# Tuning a nanobody against a DUF2695 protein

The target is a DUF2695 domain-containing protein from Pseudomonadota. Its site is a patch of helices and loops that mixes aromatic, aliphatic and charged side chains.

Target sequence: MKTALGSRVAFMKTEDRNRKNAWKAQQRQEAQSAFPLSNVLLESLFQSVETRVENEGCDHTYRFTSGWLSDHQLASTPVLDWLAEHGGFCDCEVVANARDHWEQNK

Starting nanobody: QVQLVESGGGLVQPGGSLRLSCAASGFTFSDYIMNWYRQVPGQGLEWVTSILPSGLTRYADSVKGRFTVSRDNPKSTVSLQMNSLKPEDTGVYYCMAMHSSNGDDRHWGQGTQVTVSS

This is the structural model for those sequences.
Amino acid sequence: MKTALGSRVAFMKTEDRNRKNAWKAQQRQEAQSAFPLSNVLLESLFQSVETRVENEGCDHTYRFTSGWLSDHQLASTPVLDWLAEHGGFCDCEVVANARDHWEQNK
Amino acid sequence: QVQLVESGGGLVQPGGSLRLSCAASGFTFSDYIMNWYRQVPGQGLEWVTSILPSGLTRYADSVKGRFTVSRDNPKSTVSLQMNSLKPEDTGVYYCMAMHSSNGDDRHWGQGTQVTVSS
């Protein structure tokens, strides 16, 4: 009678991958629940800020981000806090860091 | 009438400490991101730290671990605790307020001199 040792090792590797995948899915869901705006609005924000930074440069402030929020009549605090929590403390960091977080989890 | 008044600068030996304060009036302080900048002799204006209305902070690499920014929204003040001061920290320190929903709405103080010298 063949031992099932090889099958047990393959089963254990599959279970480890399944646990890893479940953990990643939960992290993504938790990130999505914290998004302060819809994906449509966040894409608009990031594209608008990127265009302004490319054309005019970044002055280490939220100049363009805050302008976009005002143009859309959105409260600034929940959006700016979320951006800052994900490495976006100025317009160029919003595009470079906070956008990457959003793209990985949207 | 919008006003930002820095205070607390002075002469201190290397390794010493100073606490800067910026008193604000004429605007709704809790709507503004507060910032510290410094003008170092022979160099341009350098961003030092920012604090959001929520209290979240960011620091320049050159001051991390030595400087702490804080704000008191009811008193309309922002403070900068500067520890382990180095001669490189010598300069005029400015506070700047920027509206969190209008980046063109920004105000500067007149600055306070910090001199770190043995």

Numbering runs sequentially along each chain, without an antibody scheme. Initially, binder I33, L52 and M98 gather around target Y62, while binder R58 and R106 form salt bridges with target E93 and D59. All structures are modeled, and every binding outcome is predicted from them rather than measured. Each candidate is built on the baseline, the best design so far.

## 1. L52->F and R58->T

With L52->F and R58->T in CDR2, computed binding goes down sharply. In the baseline, L52 rests against target Y62, L80 and F89, and R58 lies on F89 while pairing with E93. The candidate has no reliable pose, so crowding and a lost salt bridge are only possible causes.

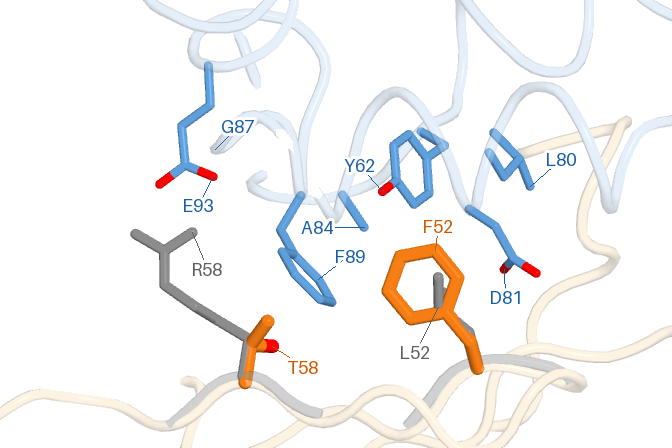
L52->F and R58->T are overlaid on the baseline pose near target Y62, L80, F89 and E93, with old side chains gray, new ones orange and target residues blue. These views use one predicted model apiece and draw its polar contacts as dashes; the text goes by what most predictions agree on, which may be fewer bonds.

## 2. L56->H and M98->Y

L56->H in CDR2 and M98->Y in CDR3 are expected to enhance affinity. Histidine keeps leucine's contact with target D81 and adds A84. Tyrosine sits against target T61 and Y62, as methionine does, and adds a hydrogen bond to the Y62 backbone. Binder R106 also loses a potentially repulsive approach to target R63. Either change could be responsible, and both enter the baseline.

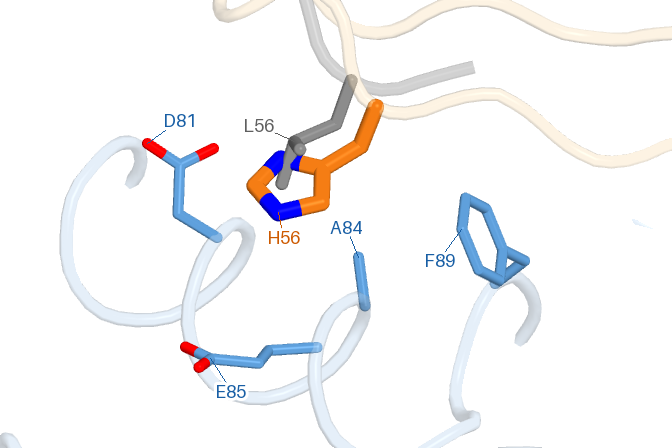
L56->H is shown beside target D81, A84, E85 and F89.

## 3. L52->Y and H56->R

Combining L52->Y with H56->R is expected to reduce affinity greatly. The changes replace a leucine on the target's hydrophobic patch and a histidine against target D81 and A84. Arginine might seem suited to the nearby aspartate, but no dependable pose emerges to support that pairing.

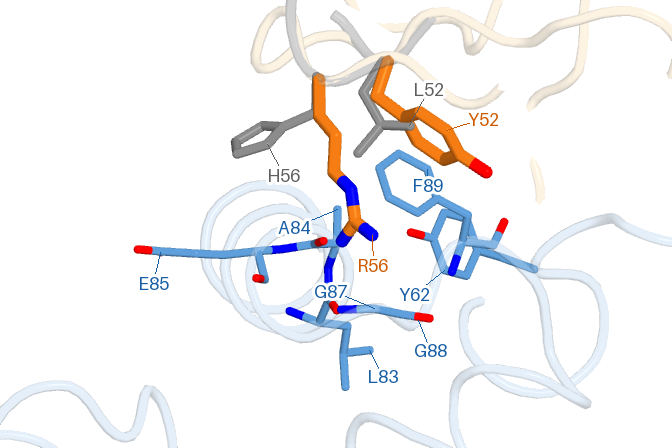
L52->Y and H56->R are overlaid on the baseline pose near target Y62, A84, E85 and F89.

## 4. S100->T and G103->A

After S100->T and G103->A in CDR3, computed binding goes up. Serine's hydrogen bond to target S76 gives way to threonine backbone bonds with S66 and S76, plus contact with L80. Alanine trades glycine's backbone bond to target S66 for contact with R63. Each change adds a methyl group, plausibly filling a small space, and both are carried forward.

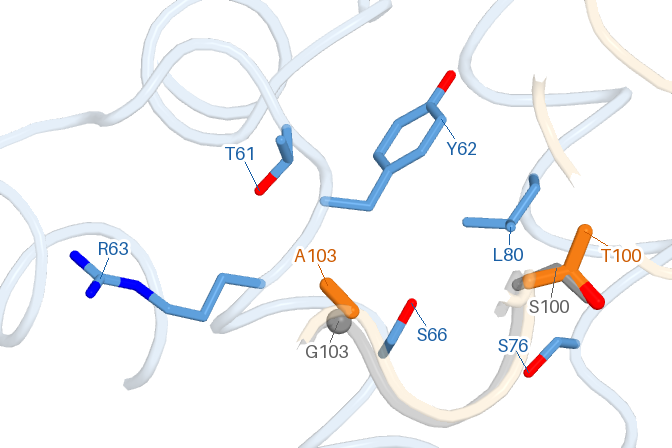
S100->T and G103->A appear with target R63, S66, S76 and L80.

## 5. L52->N and A103->L

L52->N with A103->L sends computed binding far down. The baseline's L52 touches target L80 and F89, and its A103 touches target R63. A polar amide may suit the hydrophobic patch poorly, and leucine may crowd CDR3, but the candidate cannot be placed with confidence.

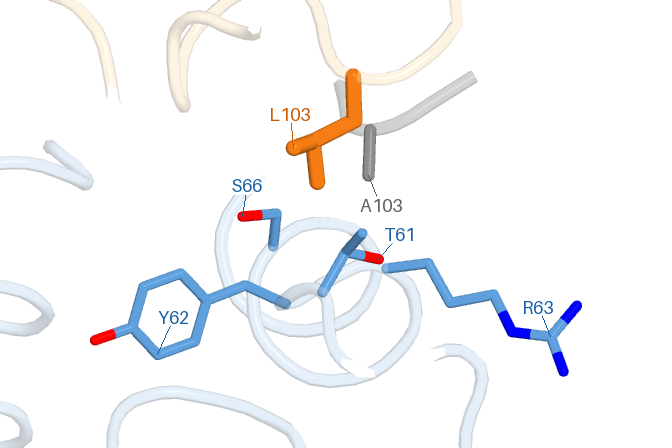
A103->L is shown near target T61, Y62, R63 and S66.

## 6. L52->T and D104->G

This candidate carries L52->T and D104->G, and is expected to reduce affinity substantially. The shorter threonine reaches target F89 but not L80. In CDR3, D104 only grazes target R63, and glycine makes no lasting contact. Reduced hydrophobic burial or a looser loop could explain the loss.

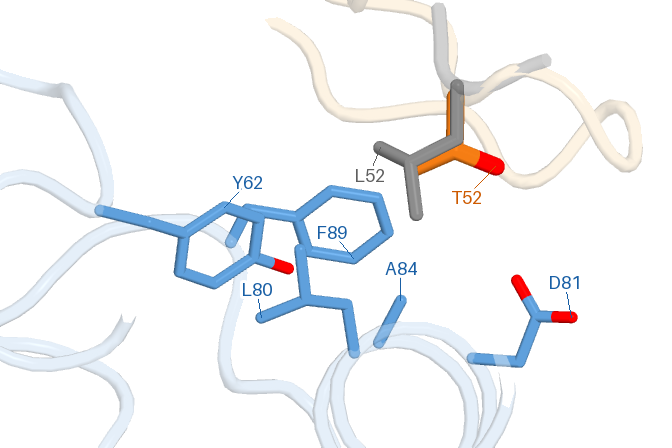
L52->T is drawn with target Y62, L80 and F89.

## 7. Y98->W and S101->H

With Y98->W and S101->H, computed binding goes down steeply. Baseline Y98 hydrogen-bonds to the target's Y62 backbone, and S101 to target S76. Both changes exchange a hydroxyl-bearing side chain for a larger one, which may disturb the fit of CDR3, though the pose is too uncertain to tell.

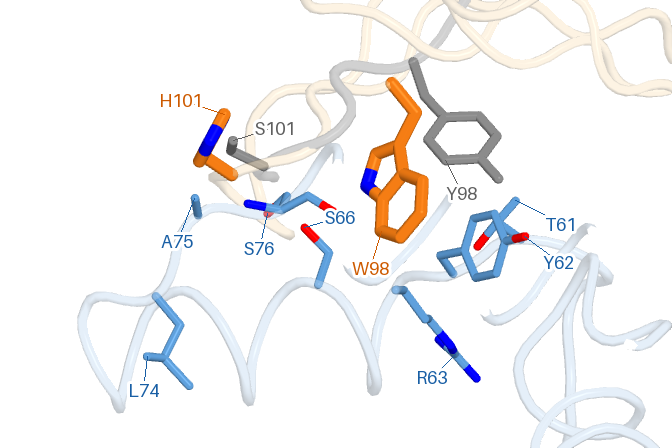
Y98->W and S101->H appear near target T61, Y62 and S76.

## 8. T57->V and A103->L

T57->V and A103->L are expected to reduce affinity markedly. Binder position 57 in CDR2 just brushes target F89 either way. Leucine keeps alanine's contact with target R63 and adds S66, but binder L52 loses target L80. Extra bulk in CDR3 may therefore cost packing in CDR2.

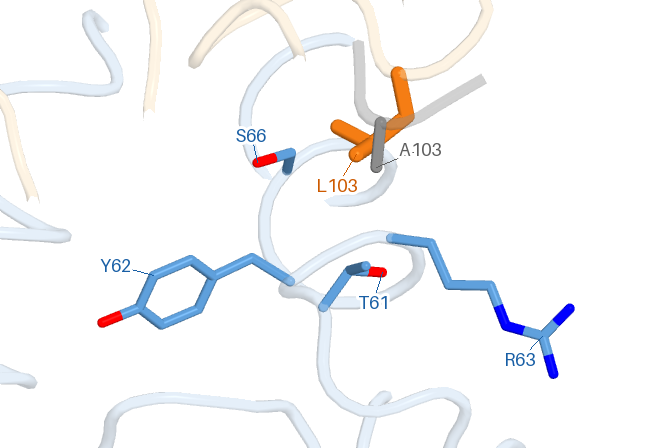
A103->L is viewed against target Y62, R63 and S66.

## 9. L52->I and S54->Y

Under L52->I and S54->Y in CDR2, computed binding goes far down. Isoleucine touches target D81 instead of L80 and F89. Tyrosine leans on target T77 and D81 but lacks serine's hydrogen bond to D81. The new contacts apparently do not repay those lost.

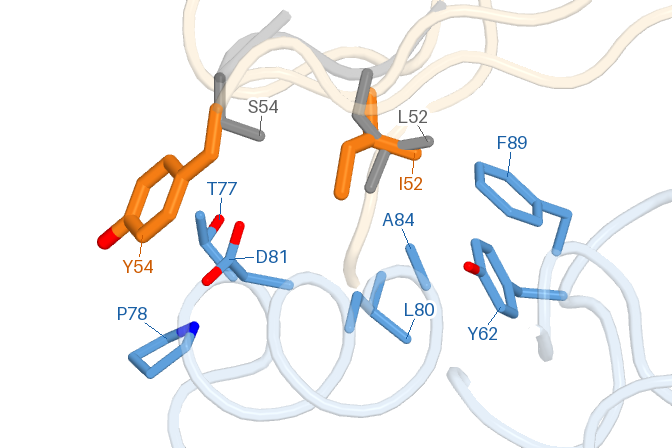
L52->I and S54->Y are shown with target T77, L80, D81 and F89.

## 10. I33->S and H56->R

Pairing I33->S in CDR1 with H56->R is expected to reduce affinity sharply. In the current baseline, I33 meets target Y62, and H56 spans target D81, A84, E85 and F89. Serine offers an aromatic ring less nonpolar surface, but without a credible pose the cause remains open.

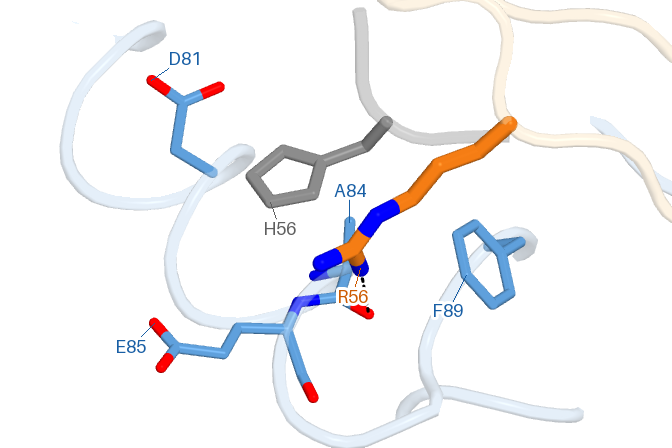
H56->R appears beside target D81, A84, E85 and F89.

## 11. I33->R and A103->P

I33->R and A103->P drive computed binding steeply down. The original residues contact target Y62 and R63, respectively. Arginine brings charge to a nonpolar contact, and proline restricts the backbone. Either could be disruptive, although no trustworthy pose shows how.

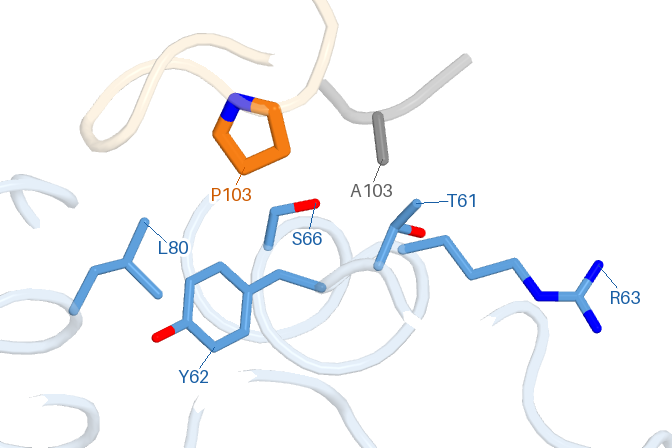
A103->P is drawn near target Y62, R63 and S66.

## 12. I33->F and S54->Q

With I33->F and S54->Q, computed binding goes down greatly. Phenylalanine still meets target Y62, but glutamine loses serine's bond to target D81. Binder L52 also leaves target L80, and H56 leaves target D81 and A84. New contacts from binder Y37, R58 and S101 seem unable to offset this loosening of CDR2.

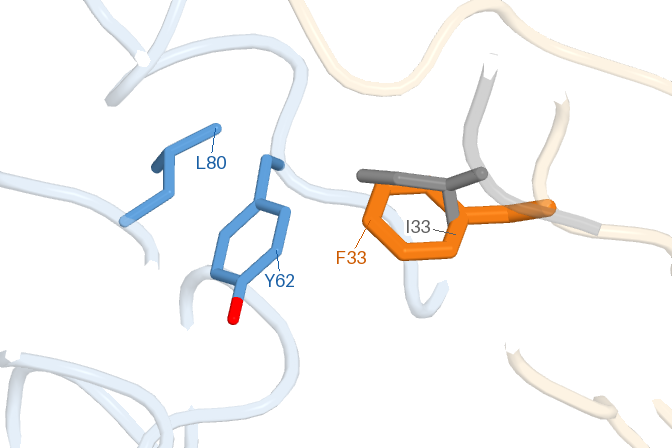
I33->F is shown with target Y62 and L80.

## 13. T100->S and R106->F

T100->S and R106->F in CDR3 are expected to reduce affinity considerably. Serine still hydrogen-bonds to target S66 and S76 but lacks threonine's contact with L80. Phenylalanine gives up the salt bridge to target D59 and finds no stable partner. Both losses may matter.

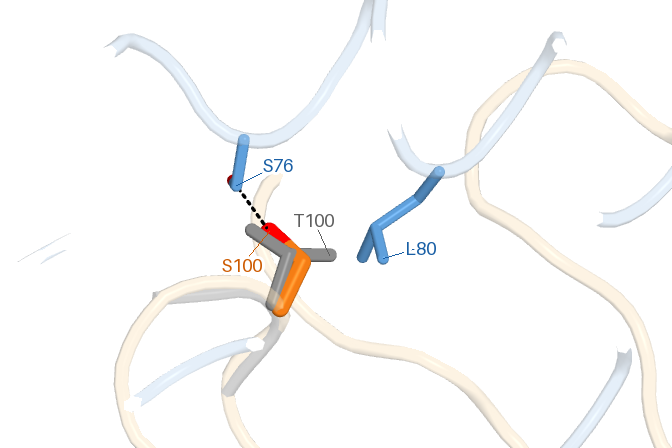
T100->S appears beside target S76 and L80.

## 14. R58->Y and S101->D

After R58->Y and S101->D, computed binding goes down. Tyrosine stays on target F89 and bonds to its backbone, but forfeits the E93 salt bridge. Aspartate preserves the bond to target S76. Binder L52 and H56 lose target F89, and Y98 loses packing against target Y62, suggesting a looser fit overall.

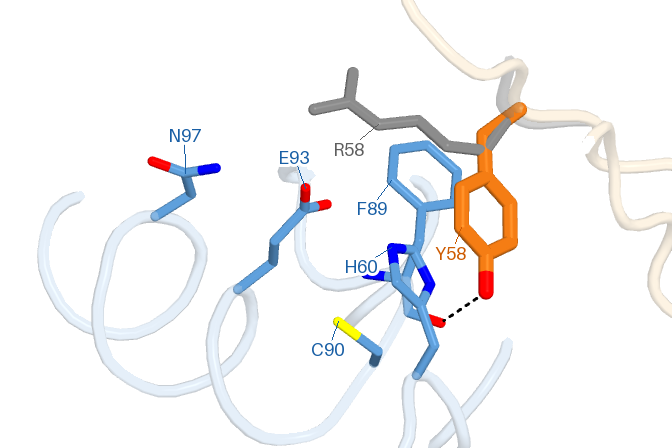
R58->Y is drawn with target F89, C90 and E93.

## 15. L52->W and S54->N

Together, L52->W and S54->N are expected to reduce affinity greatly. Tryptophan retains target F89 but loses L80, and asparagine drops the bond to target D81. Binder H56 also loses D81, while T100 and S101 lose bonds to target S76. The bulky indole may be wedging the surfaces apart.

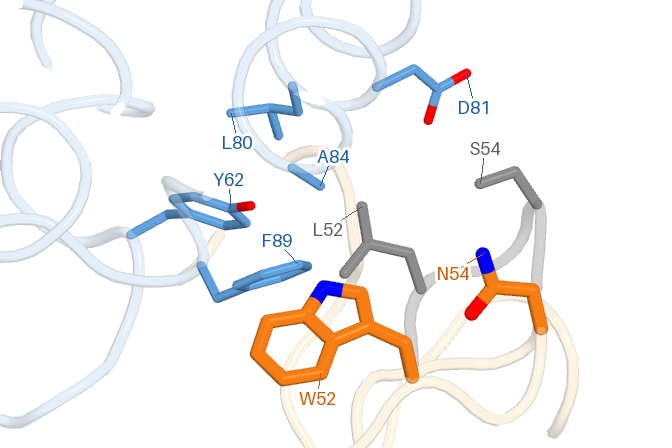
L52->W and S54->N appear near target L80, D81 and F89.

## 16. H56->M and S101->L

With H56->M and S101->L, computed binding goes up. Methionine keeps histidine's contacts with target D81, A84 and E85, though not F89. Leucine exchanges a hydrogen bond to target S76 for packing against L69, S70 and S76. Binder T100 swaps its backbone bonds for a side-chain bond to target S76, and the A103 backbone bonds to target S66. Added nonpolar burial plausibly helps, and both changes join the baseline.

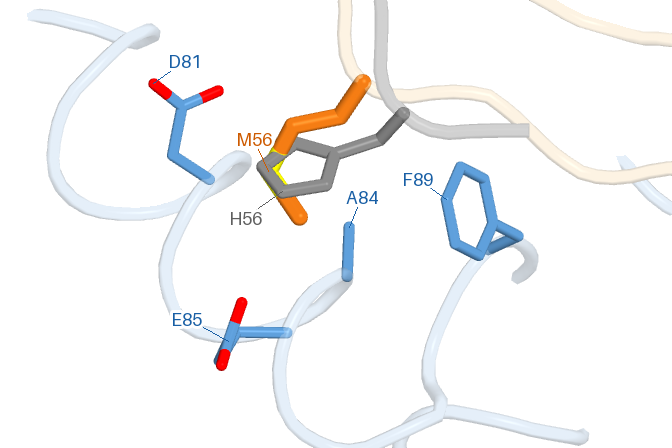
H56->M is shown beside target D81, A84, E85 and F89.

## The resulting design

Candidate 16 is the overall best, differing from the start by L56->M, M98->Y, S100->T, S101->L and G103->A. Its interface is modeled with confidence, and its computed binding is far above the start's.

Final nanobody: QVQLVESGGGLVQPGGSLRLSCAASGFTFSDYIMNWYRQVPGQGLEWVTSILPSGMTRYADSVKGRFTVSRDNPKSTVSLQMNSLKPEDTGVYYCMAYHTLNADDRHWGQGTQVTVSS

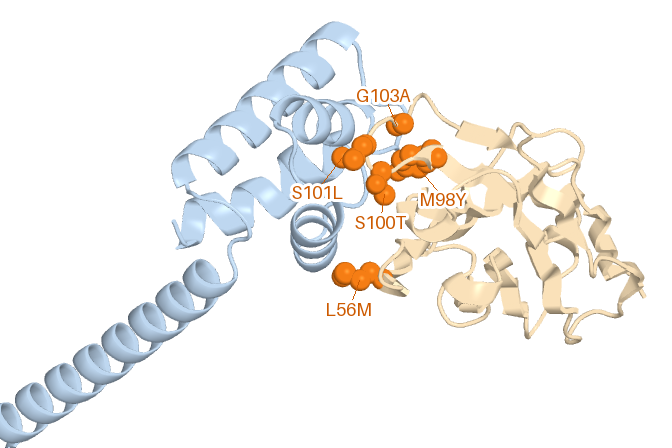
The whole final complex shows the target in pale blue and the binder in pale orange, with side chains that differ from the start as orange spheres.

## What this target wants

Because changes come in pairs, preferences at single positions are inferences. The predictions favor a hydrophobic center: binder I33 against target Y62, L52 against target L80 and F89, and Y98 both packing against target Y62 and bonding to its backbone.

Around this center, they favor a small hydrogen-bond donor at binder position 54 for target D81, and an uncharged side chain such as methionine at 56. In CDR3, they favor threonine at 100, leucine at 101 and compact alanine at 103. Salt bridges complete the modeled interface, joining binder R58, D104 and R106 to target E93, R63 and D59, respectively.

The predictions disfavor every candidate that replaces binder I33 or L52, enlarges S54, puts arginine at 56 or tryptophan at 98, places leucine or proline at 103, or removes one of those salt-bridging residues.